# A helical minibinder on the mixed surface of a Streptomyces DUF3558 protein

A surface that mixes charged and nonpolar groups poses a problem of balance: a binder gains by covering hydrocarbon, but pays for stripping water from the charges beside it. This site on a DUF3558 domain-containing protein from an unclassified Streptomyces is such a surface. Its strands carry aspartates and arginines among valines and a tyrosine, with loops and helices around them.

Target sequence: MVTPAWRVTRRAAPALGVAAALLAGLTACTGSTSYPTPKTLCDRTVDPDLLRALLRDGEIKARQDSVGDPKTSRCVVTVNGSTRLYVDEVRDQNYFDVQKETRVGPGPQQSGTSGNAVISDGRYVSLSPCPERGSKSNYVLDISLSVSAARAREQRSELEKFATAYQPEGLRVLGCSK

Starting minibinder, 76 residues: DFRKRQFFRTVAHLAHLRYSEENGDEDGDLADRVRDRLYAAEDEIVASIPDDIDRPSPEDRRAVALAILAAALARA

All structures and outcomes here are model predictions, and experiments might show something different. Each step makes one or more swaps in the baseline, the best binder so far, and is compared with it.

## Helices 1 and 2 against the target's strands and loops

Step 1 combines L14I, R35V and E42L, and is classed as reducing predicted affinity. Binder I14 still lies against target G105 and P106, and V35 still meets target Y86, but L42 cannot make the salt bridge that E42 forms with target R74. The binder also shifts, and its Q6 loses a hydrogen bond to target D142. The missing charge pair is a plausible cause, though no swap is isolated. The starting design remains the baseline.

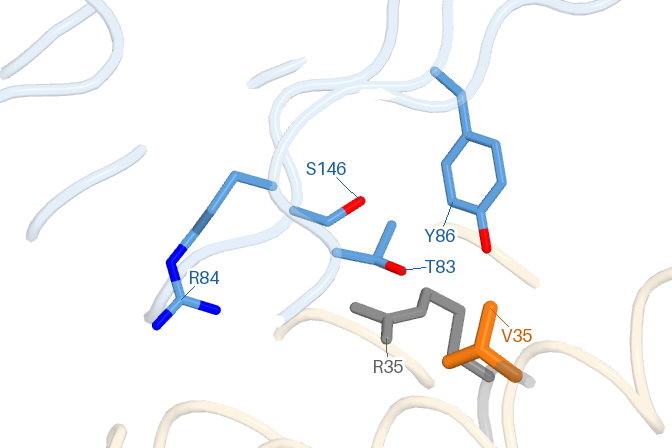
R35V beside target T83, R84, Y86 and S146, with the old side chain gray, the new one orange and target residues blue. These views use one predicted model apiece and draw its polar contacts as dashes; only those that persist from model to model count as bonds in the text.

In step 2, L14D is predicted to be an affinity-neutral change. The aspartate gives up the leucine's contact with target G105 and P106, while binder S20 settles against target A149. That leucine contact appears to be worth little in this design. The swap is not kept.

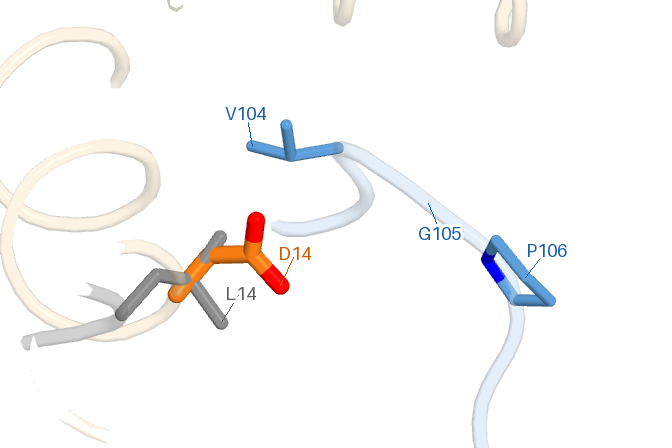
L14D near target V104, G105 and P106.

After F2L, R3L and T10I in step 3, the binder is expected to hold the target more loosely than the baseline does. Binder F2 covers a largely nonpolar patch of target V90, Q93, F96 and V140, and the smaller leucine reaches neither valine. Binder L3 forfeits a salt bridge to target E101, and I10 trades hydrogen bonds for added contact with target T102. Any of these could contribute, and all are discarded.

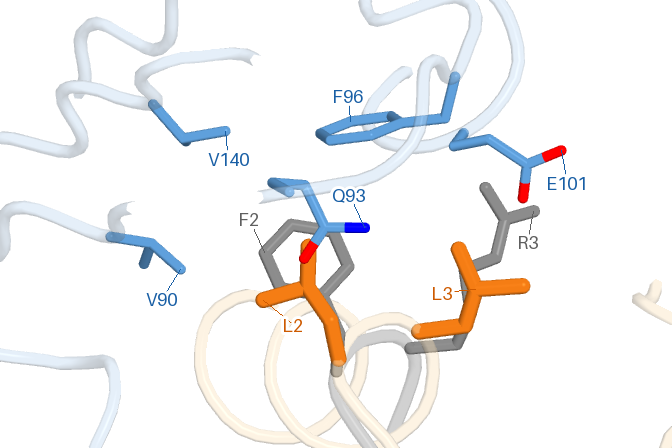
F2L and R3L with target V90, Q93, F96, E101 and V140.

With F2I, L17F and R35V in step 4, the modelled association seems to deteriorate. Binder F17 extends the leucine's footprint to target D121, S148 and A152, but I2 no longer reaches target V90, and binder Q6 again loses its hydrogen bond. Binder V35 stays on target Y86. Broader contact at one position evidently does not ensure a better interface, and the baseline stands.

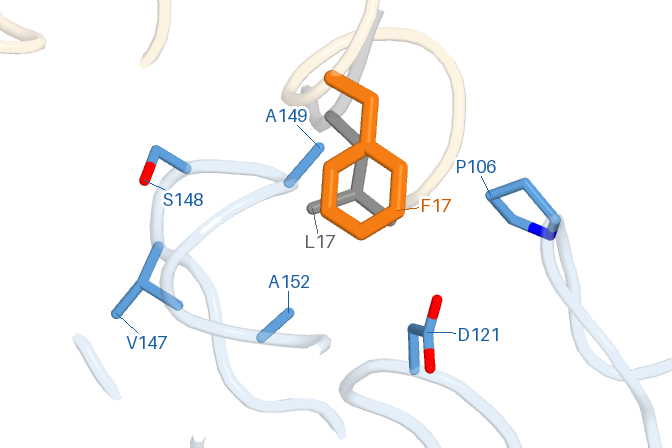
L17F among target P106, D121, S148, A149 and A152.

## The middle of helix 1 and the charged strands

Step 5, R9K, is classed as neutral for predicted affinity. Lysine preserves the salt bridges to target D88 and D142 and avoids the arginine's close approach to the like charge of target R74. Elsewhere, binder R3 loses its pairing with target E101. These effects may offset each other, and the swap is not adopted.

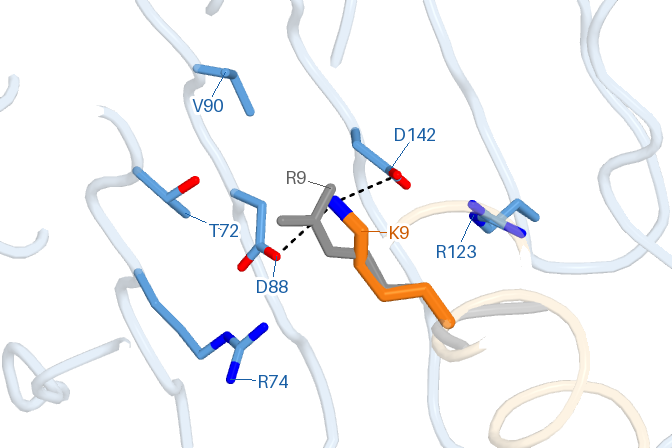
R9K facing target R74, D88, R123 and D142.

Step 6 makes T10V, which is computed to be an affinity-reducing change. Valine has nearly the shape of threonine and still rests on target V104, but without a hydroxyl it cannot hydrogen-bond to target R123 or the R103 backbone. Because so little else changes, the hydroxyl is very likely what matters. Threonine stays.

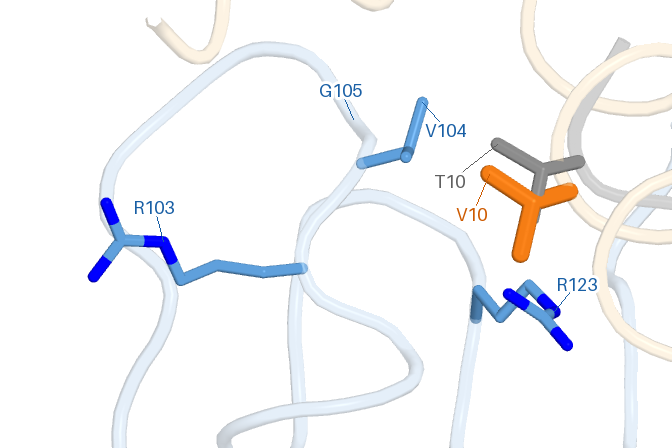
T10V beside target R103, V104, G105 and R123.

After Q6F, R9L and E26D in step 7, the binder is predicted to grip the target more tightly than the baseline does. Binder F6 exchanges the glutamine's hydrogen bond to target D142 for a seat against target F96, E101, T102 and V125. Binder L9 abandons the arginine's salt bridges and only grazes the charged cluster, while D26, in a binder loop, gains a backbone hydrogen bond to target S148.

An aromatic ring suits the neighboring phenylalanine and valine, and burying it may be worth more than polar bonds that compete with water. Relief of repulsion from target R74 may also help. The credit cannot be divided, and all three swaps enter the baseline.

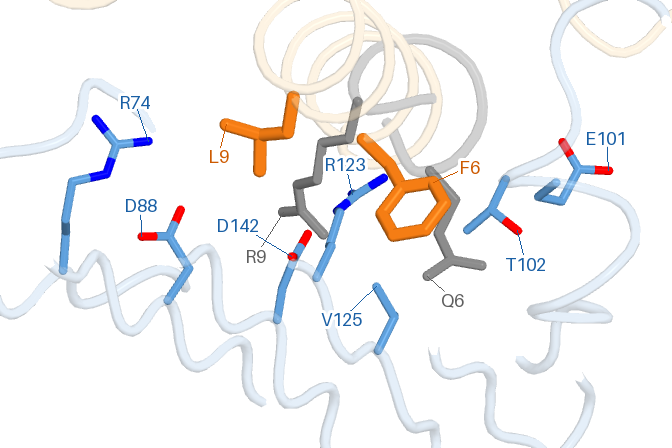
Q6F and R9L with target R74, D88, E101, T102, V125 and D142.

## The far end of helix 1 and the adjoining loop

With R18V in step 8, the modelled association seems to hold. Neither side chain has a lasting contact with the target. Small adjustments run both ways, as binder L9 gains contact with target D88 and binder L14 leaves target V104. The baseline is unchanged.

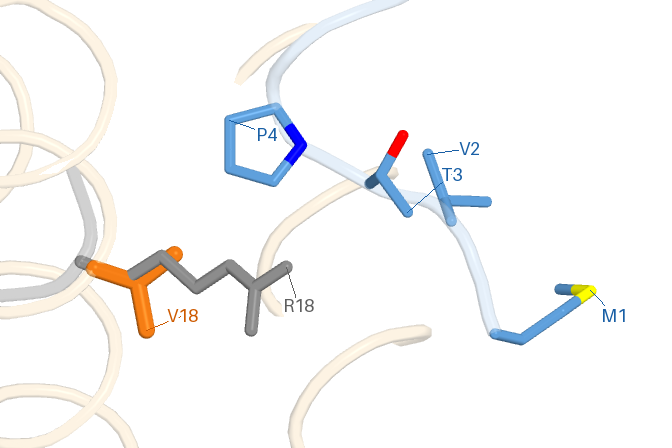
R18V with target M1, V2, T3 and P4.

Step 9 joins L14S, Y19F and G28D, and the prediction classes the set as affinity-neutral. Where glycine only brushes the surface, binder D28 lies against target V147, hydrogen-bonds to S148 and pairs with R151. However, binder D26 loses its own bond to target S148, and S14 gives up most of the leucine's contact with target V104 and P108. Binder position 19 remains off the interface. Gains and losses may cancel, and nothing is carried forward.

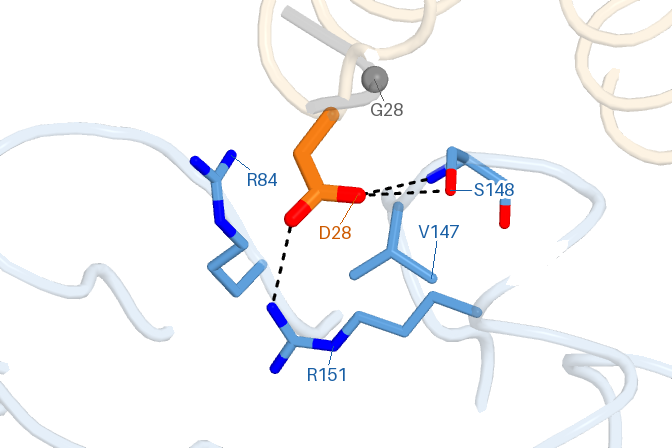
G28D near target R84, V147, S148 and R151.

In step 10, L17I is expected to leave affinity about where it is. Both isomers touch target A149, which suggests that this small contact tolerates either branching pattern. Leucine is retained.

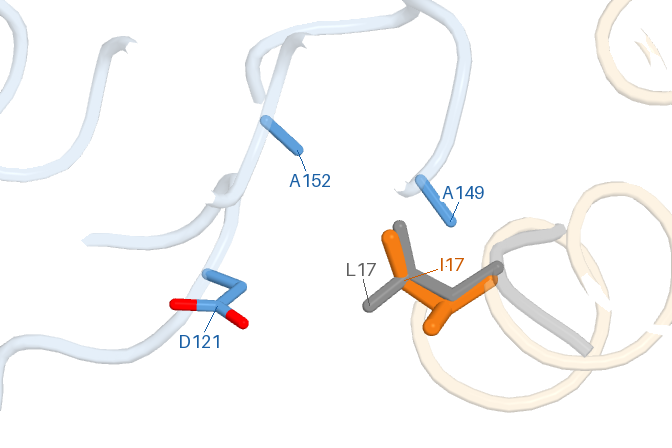
L17I beside target D121, A149 and A152.

After R18L in step 11, the binder holds the target more tightly in the model than the baseline does. Position 18 makes no stable target contact before or after, so direct contacts do not explain the gain. Elsewhere, binder L9 settles on target D88 and D142, and binder H16 hydrogen-bonds to target S146, while some other contacts lapse. Leucine favors a helix more than valine does and may pack better within the binder, which could explain why R18V brings no such benefit. R18L joins the baseline.

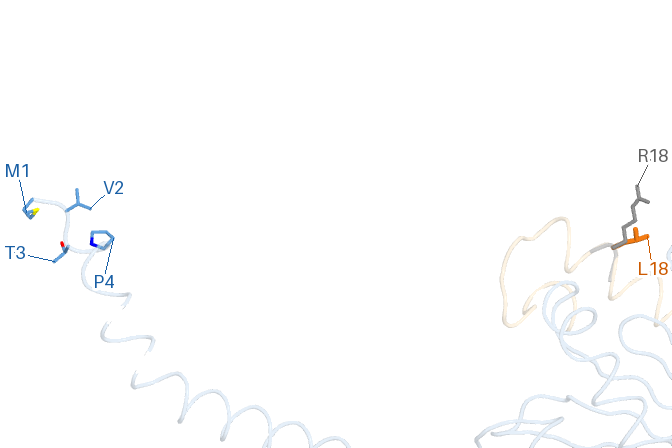
R18L with target M1, V2, T3 and P4.

## Helix 3 and the loop leading into it

With R55E, P56R and R62E in step 12, the predicted association deteriorates sharply. In the baseline, binder R62 lies against target V104, while R55 and P56 have no regular partner on the target. The variant cannot be placed reliably, so its contacts are unknown. It is discarded.

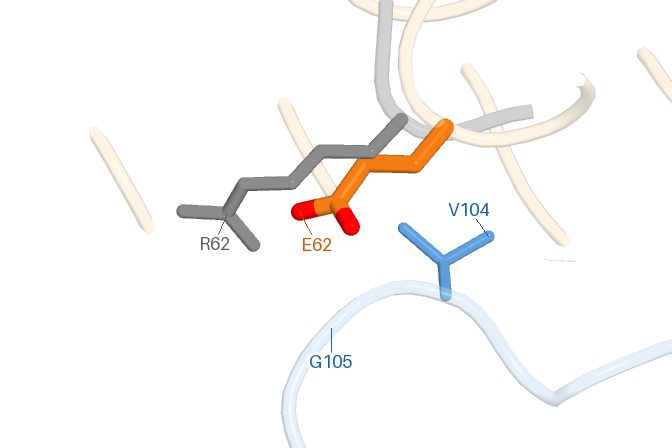
R62E near target V104 and G105.

Step 13 makes R62E alone, and is classed as strongly reducing predicted affinity. Again no dependable binding arrangement emerges, so this swap is sufficient for a loss like that of step 12. Arginine's long aliphatic stem can cover target V104, whereas glutamate would bring a negative charge nearer that nonpolar group. The reversal might also disturb the binder's own charge balance. Both explanations are inferences, and R62 stays.

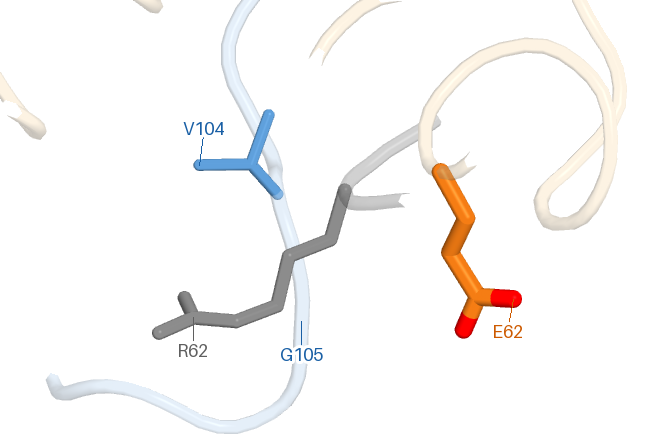
R62E, with the variant laid onto the earlier design's pose, beside target V104 and G105.

## The flanks of helices 1 and 2

In step 14, L14S is predicted to be an affinity-reducing change. Neither residue keeps contact with the target in this background, but binder L9 withdraws from target D88 and D142, and binder R5 from target G68. The effect is probably indirect. Since aspartate is tolerated here in step 2, and serine alongside other swaps in step 9, the leucine's value seems to depend on the surrounding design. The baseline keeps it.

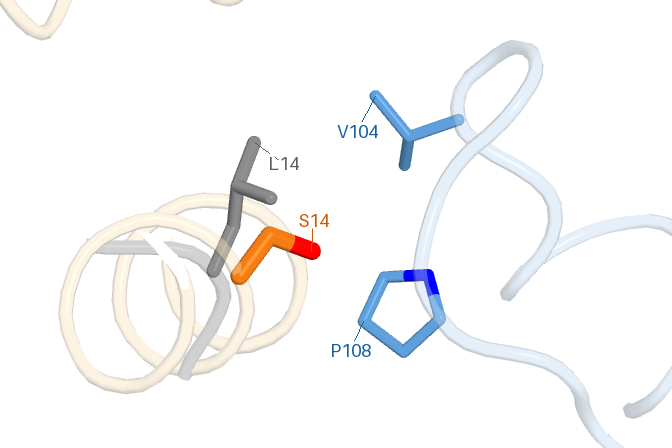
L14S near target V104 and P108.

After D36E in step 15, the binder is expected to hold on about as tightly as the baseline. The longer side chain turns a glancing contact into a hydrogen bond with target T83, but binder R35 loses its bond to target S144. The exchange appears even and is not adopted.

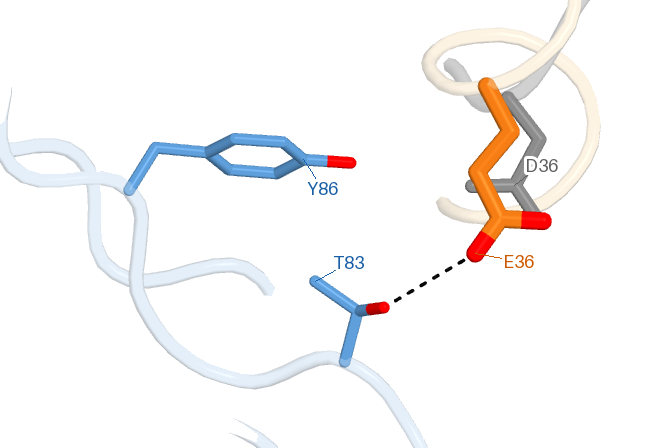
D36E beside target T83 and Y86.

With R3W, R5A and L14G in step 16, the computed association seems to weaken. Binder W3 replaces the salt bridge to target E101 with packing against F96 and E101. Binder A5 is too short to follow the arginine along target V67, G68 and D69. Binder G14, like the leucine, has no target partner, but glycine may loosen the helix. The causes cannot be separated, and the set is dropped.

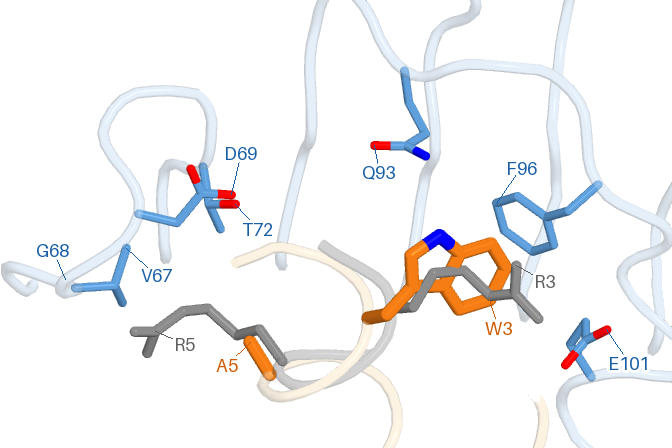
R5A and R3W with target V67, G68, D69, F96 and E101.

## The start of helix 3 and the facing target loop

Step 17 combines D27N, P58R and E59S, and is classed as greatly reducing predicted affinity. Binder P58 nestles against target R103 and G105 and makes a backbone-to-backbone hydrogen bond with G105, all of which the arginine loses. The binder shifts, and its F6 parts from target F96. Binder positions 27 and 59 make only marginal contact beforehand, so the proline swap is the likeliest cause, though it is not tested alone. The baseline stands.

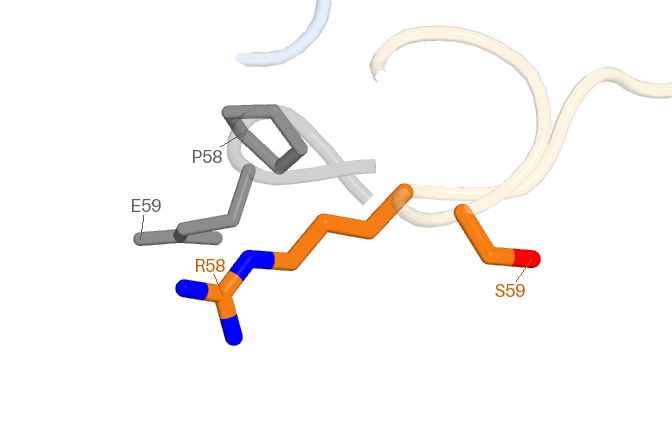
P58R and E59S, with the old binder laid onto the new pose.

In step 18, A12V, I49F and R61Y together are predicted to be affinity-neutral. Binder positions 12 and 49 stay off the interface. Binder Y61 still covers target V104, and hydrogen-bonds to the backbone of target E101 in place of K100 and R103. Binder H16 loses its bond to target S146, and binder D32 its salt bridge to target R84, without an evident net cost. These swaps are not kept.

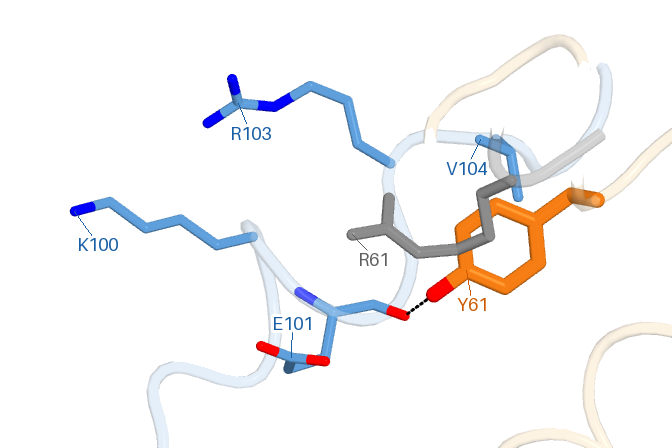
R61Y beside target K100, E101, R103 and V104.

## The interface as a whole

The best design is the baseline from step 11. It carries Q6F, R9L, R18L and E26D, and is predicted to bind more tightly than the starting design, with a confidently modelled interface.

Final sequence: DFRKRFFFLTVAHLAHLLYSEENGDDDGDLADRVRDRLYAAEDEIVASIPDDIDRPSPEDRRAVALAILAAALARA

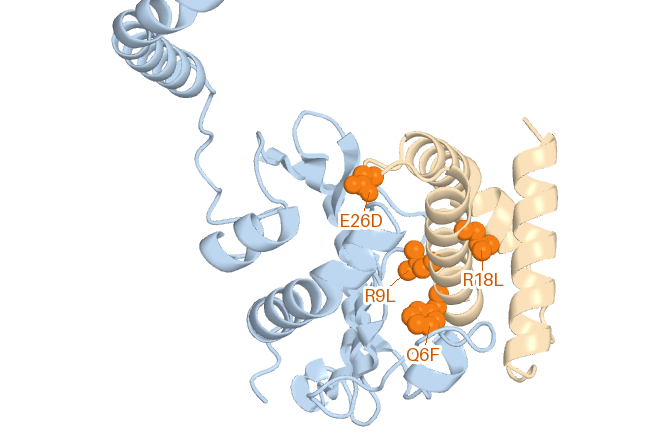
The final complex, with the target pale blue, the binder pale orange and the side chains that differ from the start as orange spheres.

The predictions favor a first helix that presents aromatic rings at positions 2 and 6 to target F96 and the nearby valines, and a hydroxyl at position 10 to target R123. Position 9 need not match the target's aspartates with a positive charge, since leucine serves in company with binder F6 and D26. Leucine is also favored at binder position 18 and, in the final background, at 14, apparently for indirect reasons.

Around this core, the favored binder keeps P58 and R62 against the target loop from R103 to G105, with arginine or tyrosine at binder position 61. It also keeps R3 paired with target E101, R5 along the loop at target G68, R35 on target Y86 and E42 paired with target R74, although these are tested only in combinations. The predictions weigh most heavily against glutamate at binder position 62 and against the set that removes P58. They also discourage losing the hydroxyl of binder T10 and, less certainly, shrinking binder F2, while added polar contacts at the rim bring no clear gain.